A binder for this site on the small subunit of a Paenibacillaceae NAD(P)H nitrite reductase faced a mixed chemical problem. Hydrophobic side chains that needed covering lay among hydroxyls, backbone groups and charges that needed either a polar partner or access to water. Here a nanobody was altered in rounds, each compared with the best design so far, called the reference. All structures and changes in binding were computational predictions, and none was checked by experiment.

Target sequence: MLDAGKPDEYPIGLGREVRAGSLSVAVFRASGGRWYALENKTPHAKGGSLAEAIVSGDYLYCPVRDLKIALGSGEVQAPDTGQVRTFDIRVEDNRVRISIPKQS

Starting nanobody, the first reference: QVQLVESGGGLVQAGGSLRLSCAASRSILSLALIGWYRQAPGKQRELVADIMYFGDTYYADSVKGRFTIARDNAKNTAYLQMNSLKPEDTAVYYCNAIKYKRRRRRLWGQGTQVTVSS

Predicted starting complex, target first:
Amino acid sequence: MLDAGKPDEYPIGLGREVRAGSLSVAVFRASGGRWYALENKTPHAKGGSLAEAIVSGDYLYCPVRDLKIALGSGEVQAPDTGQVRTFDIRVEDNRVRISIPKQS
Amino acid sequence: QVQLVESGGGLVQAGGSLRLSCAASRSILSLALIGWYRQAPGKQRELVADIMYFGDTYYADSVKGRFTIARDNAKNTAYLQMNSLKPEDTAVYYCNAIKYKRRRRRLWGQGTQVTVSS
Repeated sequence: MLDAGKPDEYPIGLGREVRAGSLSVAVFRASGGRWYALENKTPHAKGGSLAEAIVSGDYLYCPVRDLKIALGSGEVQAPDTGQVRTFDIRVEDNRVRISIPKQS
Repeated sequence: QVQLVESGGGLVQAGGSLRLSCAASRSILSLALIGWYRQAPGKQRELVADIMYFGDTYYADSVKGRFTIARDNAKNTAYLQMNSLKPEDTAVYYCNAIKYKRRRRRLWGQGTQVTVSS
């Protein structure tokens, strides 16, 4: 489990980058105690940071790439296509914990 | 630095209407997302509604059909029209925005009280 700090460090609706070695994870705190962790990389050939995208409702909006991404699944919404890897995340003992798969 | 100032709160009877305004101190065009959160006593602050700069809106299920959000870029103001108000809508309503820049930061207004009496 990756320790991503205290929940109070996460403003609602904004992302923060958390690193696990070479992996960059975008962590979002949503209203209602919901938390999301996605790979911090847009599903576009040139890449880009998802941590700077904006949360509205259950969706992540990336204005640089004009993409709408479902937070829970990482699926890019129509009319675009693509997928962003998601990670399990939970808050316990006043810490944000993220499950990062090891090299198989 | 953009500052957000709410107005339009107050006391209203159930079934009534209020319109909240959120005036930005600088061009609202620098704001990618603007909207309202509310916090009732003893509860966590919850998202009510917001609007993206290109017009997409979001409403919490508890307010859908009763509340309408709009932004007027020329007046640097966002509005929340609240109709069919219920006592459970009683809360402090905070204007909120996210600036359109790298490292996004959420900006908050000071809050305006909305009280809905039965």

Residues are numbered sequentially along each chain, not by an antibody scheme.

## Round 1: D50K and D56F

Together, D50K and D56F in CDR2 were computed to be strongly unfavorable. The binder's Asp50 had hydrogen-bonded to target Ser56, while its Asp56 only grazed target Tyr61. The variant could not be placed reliably. Lysine cannot accept a hydrogen bond as aspartate does, which may have mattered, but the two effects could not be separated.

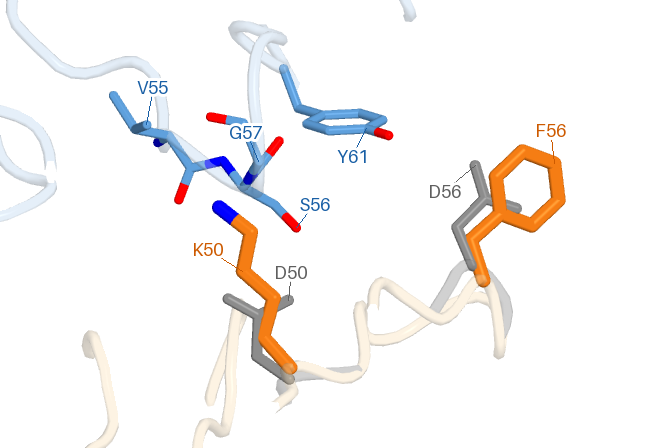
D50K and D56F are overlaid on the reference pose near target Ser56 and Tyr61, with old side chains gray, new ones orange and target residues blue. These views use one predicted model apiece and draw its polar contacts as dashes; a bond that most other predictions lack is treated as absent in the text.

## Round 2: Y100V

Y100V in CDR3 was computed to be about neutral. Tyrosine had packed against target Pro63, whereas valine just brushed target Ile54. The ring apparently offered little net benefit, and the reference was retained.

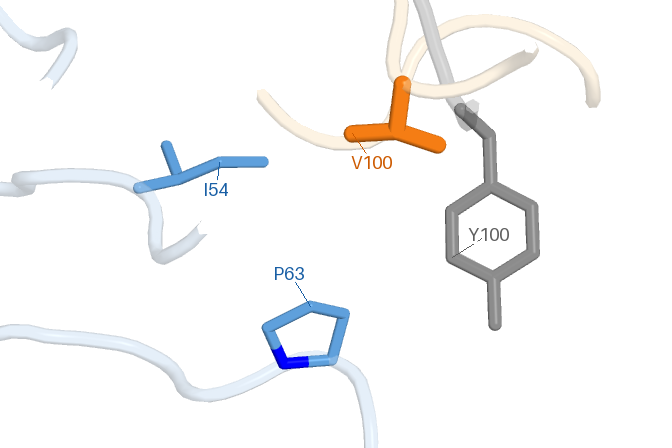
Y100V is shown with target Ile54 and Pro63.

## Round 3: L33V

The CDR1 substitution L33V was computed to be unfavorable. Leucine had rested against target Ile54, and with valine the binding mode became uncertain. Valine is also hydrophobic, but may have been too short to cover that side chain.

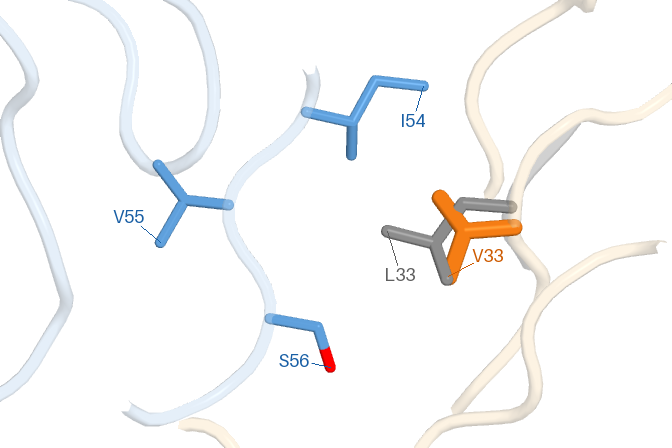
L33V is shown beside target Ile54, Val55 and Ser56.

## Round 4: Y58K

For Y58K in CDR2, the computed effect was unfavorable. The tyrosine had lain against target Gly57, and no dependable pose emerged with lysine. Glycine leaves the backbone exposed, a surface that a flat ring plausibly covers better than a flexible, charged chain.

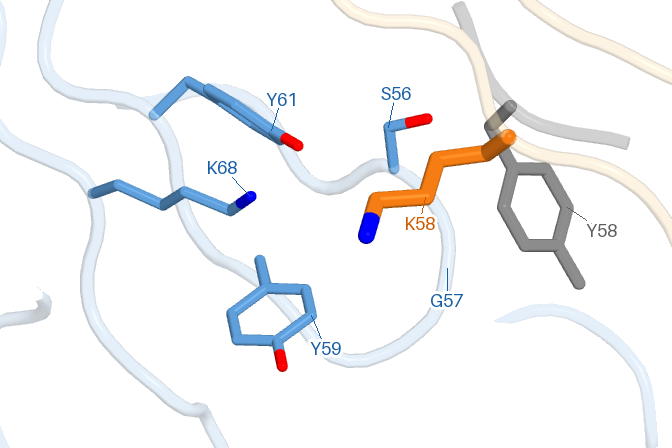
Y58K is shown near target Gly57, Tyr61 and Lys68.

## Round 5: L33G

L33G was computed to be unfavorable. It removed the side chain that had met target Ile54 and left the complex poorly defined. Both smaller replacements thus suggested that leucine's reach mattered, although glycine may also have loosened CDR1.

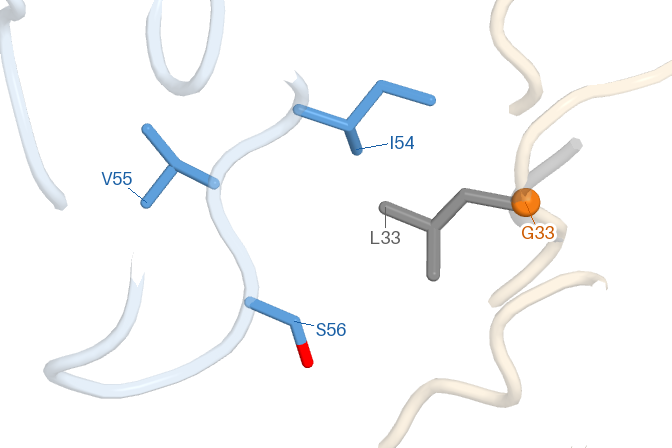
L33G is overlaid on the reference pose beside target Ile54, Val55 and Ser56.

## Round 6: R102M and R104L

Pairing R102M with R104L in CDR3 made little computed difference, so the reference stood. The binder's Arg102 had skimmed target Glu52, while Arg104 packed against that residue and hydrogen-bonded to its backbone. Neither replacement held a persistent contact, suggesting that those interactions were dispensable or their loss was offset.

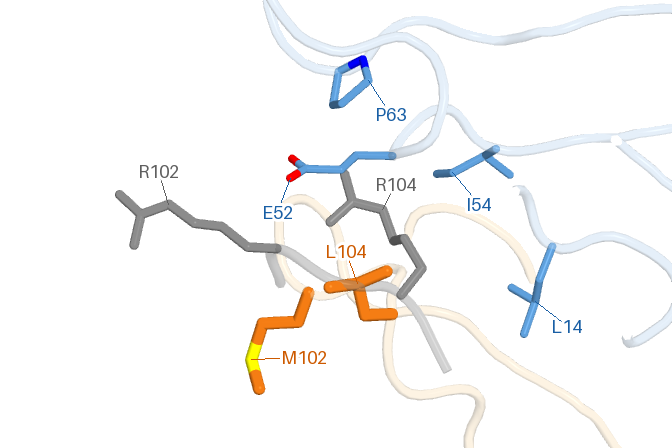
R102M and R104L are shown with target Leu14, Glu52, Ile54 and Pro63.

## Round 7: Y53F

Y53F in CDR2 left predicted binding essentially unchanged and was not kept. Tyrosine had made only glancing contact with target Pro63, and phenylalanine made none that lasted. The hydroxyl seemed to contribute little in this design.

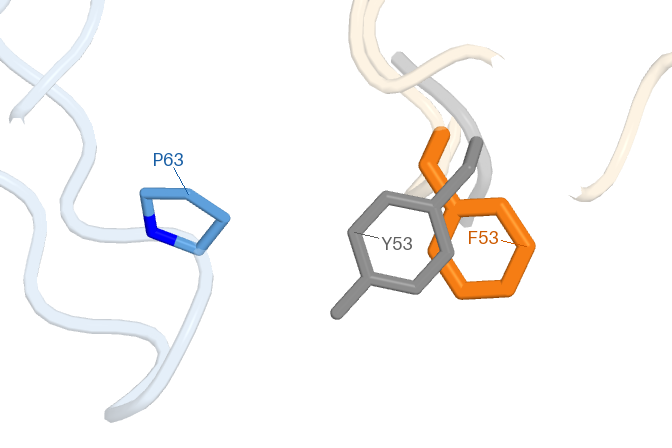
Y53F is shown near target Pro63.

## Round 8: M52D

M52D in CDR2 was computed to be unfavorable. Methionine had packed against target Tyr61, and the aspartate variant lacked a trustworthy pose. A short carboxylate probably covered the ring poorly and was costly to withdraw from water.

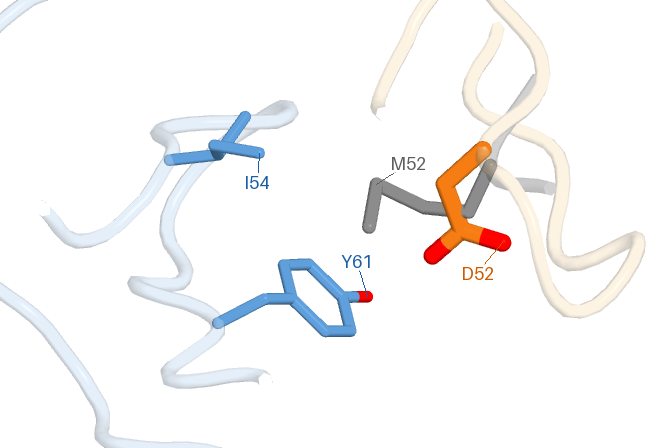
M52D is overlaid on the reference pose near target Ile54 and Tyr61.

## Round 9: Y58M

An unfavorable change was computed for Y58M. Without the ring against target Gly57, the nanobody's placement was again uncertain. Since uncharged methionine fell short as lysine had, losing tyrosine's shape or hydroxyl was a likelier cause than charge alone.

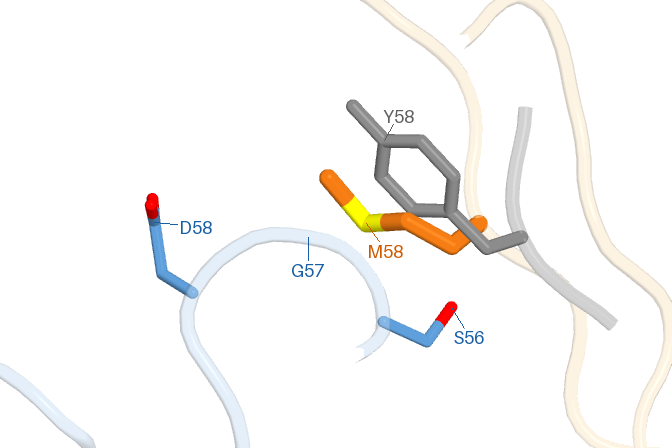
Y58M is shown with target Ser56, Gly57 and Asp58.

## Round 10: D50H

D50H was computed to be unfavorable. Aspartate had hydrogen-bonded to target Ser56, but histidine yielded no convincing pose. Histidine can form hydrogen bonds too, so this spot may have needed a compact carboxylate, which neither histidine nor lysine supplies.

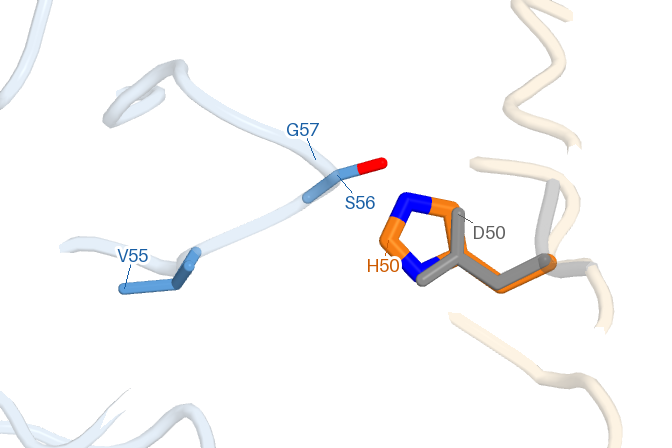
D50H is overlaid on the reference pose beside target Val55, Ser56 and Gly57.

## Round 11: D56L and Y58L

The CDR2 pair D56L and Y58L was computed to be unfavorable. The original residues had lightly touched target Tyr61 and covered target Gly57, respectively, and the new arrangement could not be established. This fitted a preference for tyrosine at binder position 58, though D56L may have contributed.

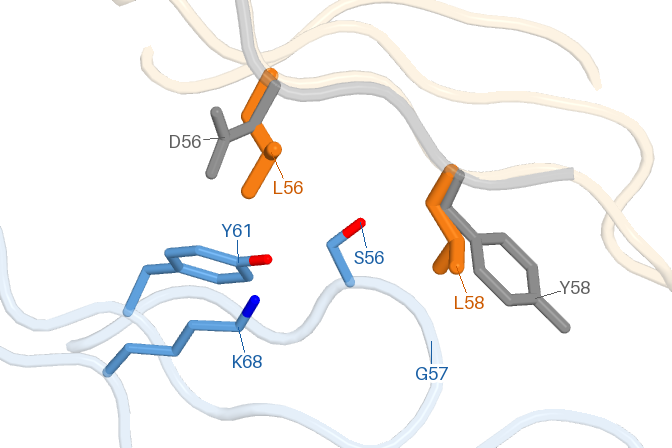
D56L and Y58L are overlaid on the reference pose near target Gly57, Tyr61 and Lys68.

## Round 12: R106Q

R106Q in CDR3 was computed to be favorable, and this variant became the reference. Arginine and glutamine both hydrogen-bonded to the backbone of target Ile12, so that bond did not explain the gain. A shorter, neutral side chain may have made it at less cost in this arginine-rich loop.

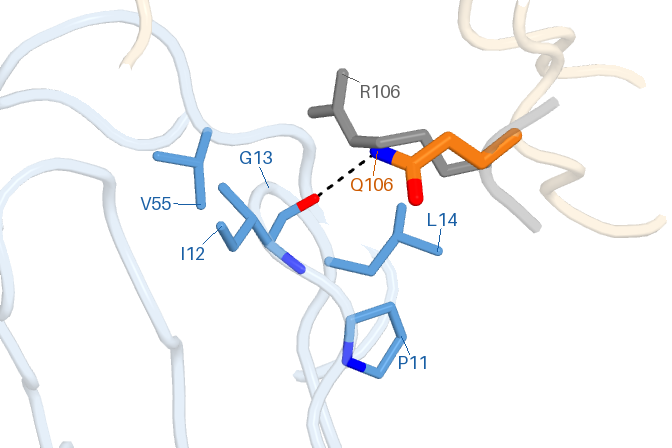
R106Q is shown with target Ile12, Gly13 and Leu14.

## Round 13: Y100R

The computed effect of Y100R was strongly favorable, and it joined R106Q in the reference. Tyrosine's packing on target Pro63 disappeared, yet arginine found no stable partner. Elsewhere, binder Ala32 and Met52 gained packing on target Ile54, and binder Asp50 on target Ser56. Binder Asp56 lost a salt bridge to target Lys68, while binder Arg104 lost packing on target Leu14 and a hydrogen bond to the backbone of target Ala51.

The interface appeared to have resettled around the target's Ile54. Ring removal alone was an unlikely explanation, because valine had been neutral. Arginine's charge may have suited the nearby acidic residues.

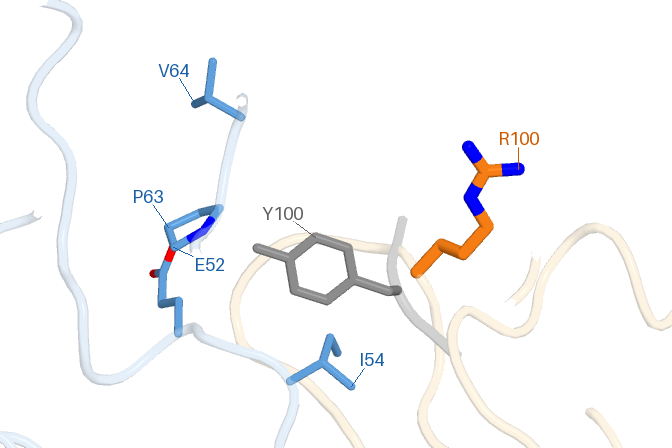
Y100R is shown with target Glu52, Ile54, Pro63 and Val64.

## Round 14: L29S

L29S in CDR1 was computed to be unfavorable. Neither leucine nor serine touched the target consistently, but binder Ala32 and Met52 lost their packing on target Ile54. The leucine may have supported the loop shape that positioned other residues.

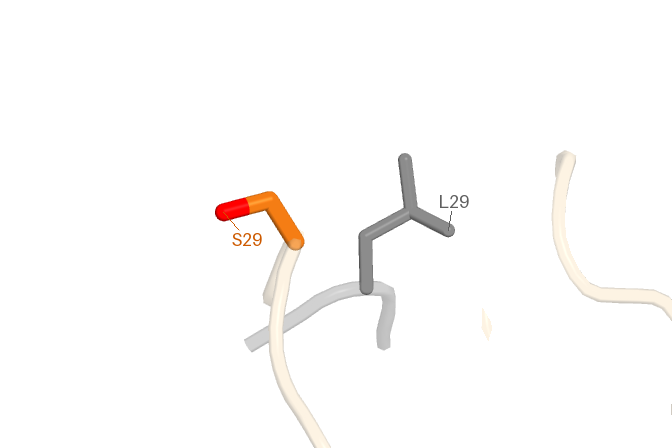
L29S is shown with no target residue close enough to be drawn.

## Round 15: F54W and K99E

Combining F54W in CDR2 with K99E in CDR3 was computed to be strongly unfavorable. Phenylalanine had packed against target Tyr61 and Asp66, whereas tryptophan kept only Tyr61. Binder position 99 had no lasting target contact in either form.

Binder Asp56 gained packing on target Tyr61, and binder Arg104 on target Leu14. However, binder Ala32 and Leu33 came away from target Ile54, and binder Asp50 no longer packed on target Ser56. The larger ring may have displaced the binder, though neither substitution was tested alone.

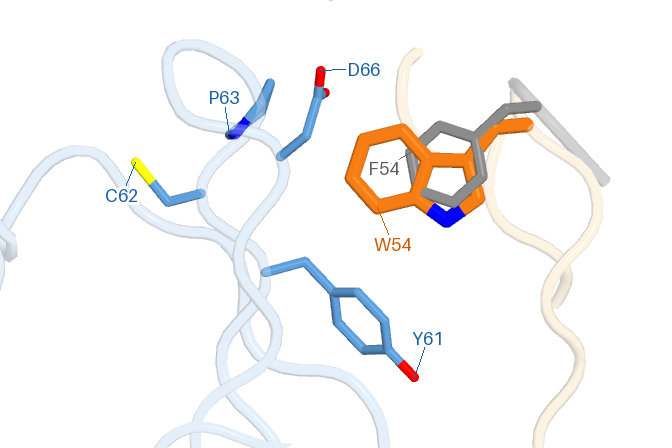
F54W is shown with target Tyr61, Pro63 and Asp66.

## Round 16: K99E and R104I

With R104I as its partner, K99E gave a variant computed to be favorable, and both entered the reference. Binder Glu99 still lacked a steady target contact. Binder Ile104 packed against target Glu52 and Ile54 as arginine had, and hydrogen-bonded to Glu52 through its own backbone. Binder Arg100 now packed on target Ile54 and formed a salt bridge with target Asp66.

Reducing the loop's crowded positive charge may have helped that arginine settle, but the credit belonged to the pair.

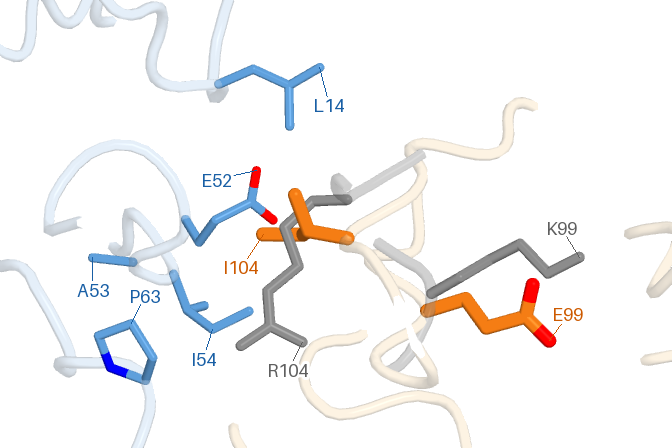
K99E and R104I are shown with target Leu14, Glu52 and Ile54.

## Round 17: R100Y

The reversion R100Y was computed to be strongly unfavorable. Tyrosine packed on target Pro63 and Val64, replacing arginine's contact with target Ile54 and salt bridge to target Asp66. Binder Ile98 gained packing on target Leu14, but binder Ala32 and Asp50 lost theirs on target Ile54 and Ser56, respectively. Binder Tyr53 also lost a hydrogen bond to target Asp66. The new hydrophobic contacts apparently could not compensate.

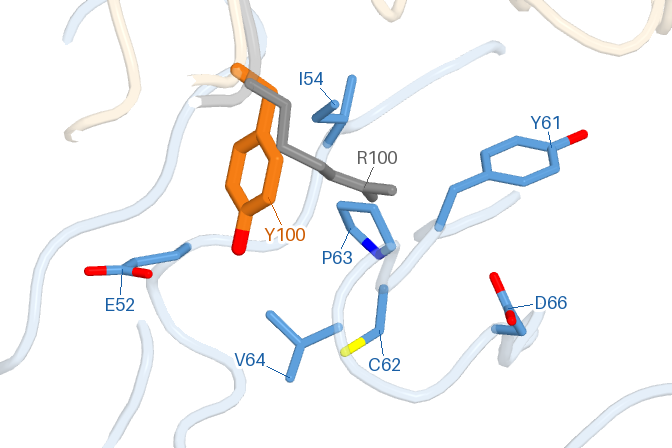
R100Y is shown with target Ile54, Pro63, Val64 and Asp66.

## Round 18: R100F

R100F also had a strongly unfavorable computed effect. Phenylalanine lay on target Pro63, giving up arginine's interactions with target Ile54 and Asp66. The same packing changes recurred at binder Ile98, Ala32 and Asp50, and binder Phe54 lost contact with target Asp66. Both rings fared poorly, pointing to the missing arginine rather than tyrosine's hydroxyl.

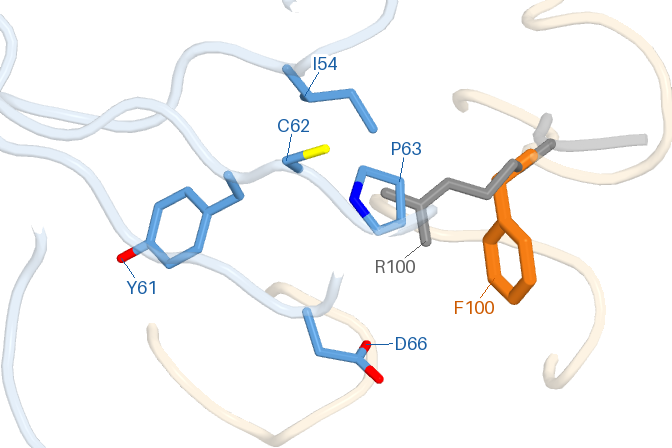
R100F is shown with target Ile54, Pro63 and Asp66.

## The resulting design

The best design came from round 16 and carried K99E, Y100R, R104I and R106Q. Its predicted binding was far better than that of the start, and its interface was modelled with confidence.

Final nanobody: QVQLVESGGGLVQAGGSLRLSCAASRSILSLALIGWYRQAPGKQRELVADIMYFGDTYYADSVKGRFTIARDNAKNTAYLQMNSLKPEDTAVYYCNAIERKRRIRQLWGQGTQVTVSS

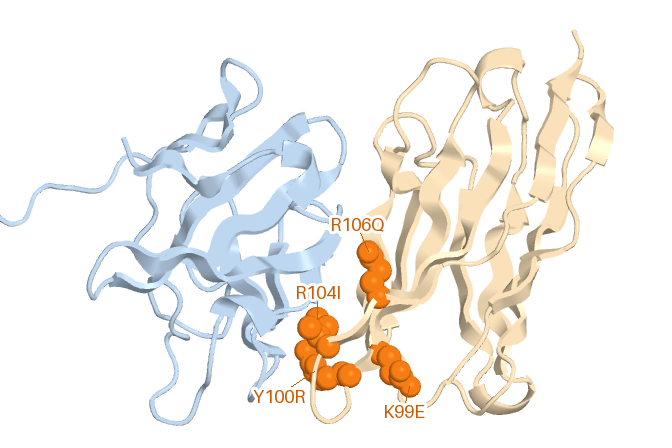
The final complex is shown with the target pale blue, the binder pale orange and the side chains that differ from the start as orange spheres.

The predictions favored close coverage of target Ile54, provided by binder Ala32, Leu33, Met52, Ile98, Arg100 and Ile104. In CDR2, they favored a compact carboxylate at position 50 for target Ser56, methionine at 52 and phenylalanine at 54 against target Tyr61, and tyrosine at 58 over target Gly57. In CDR3, they favored arginine at 100, which ultimately reached target Asp66 alongside binder Tyr53, and neutral glutamine at 106 for the backbone of target Ile12. Binder Glu99 and Ile104 were supported only as a pair. The framework's Tyr37 and Leu47 met target Ile12 and Ser31 but were never varied.

On the binder, the predictions argued against shortening Leu33, enlarging Asp50, placing an acid at 52, replacing Tyr58 with a nonaromatic chain, trading the indirectly acting Leu29 for serine, or putting an aromatic ring in place of Arg100.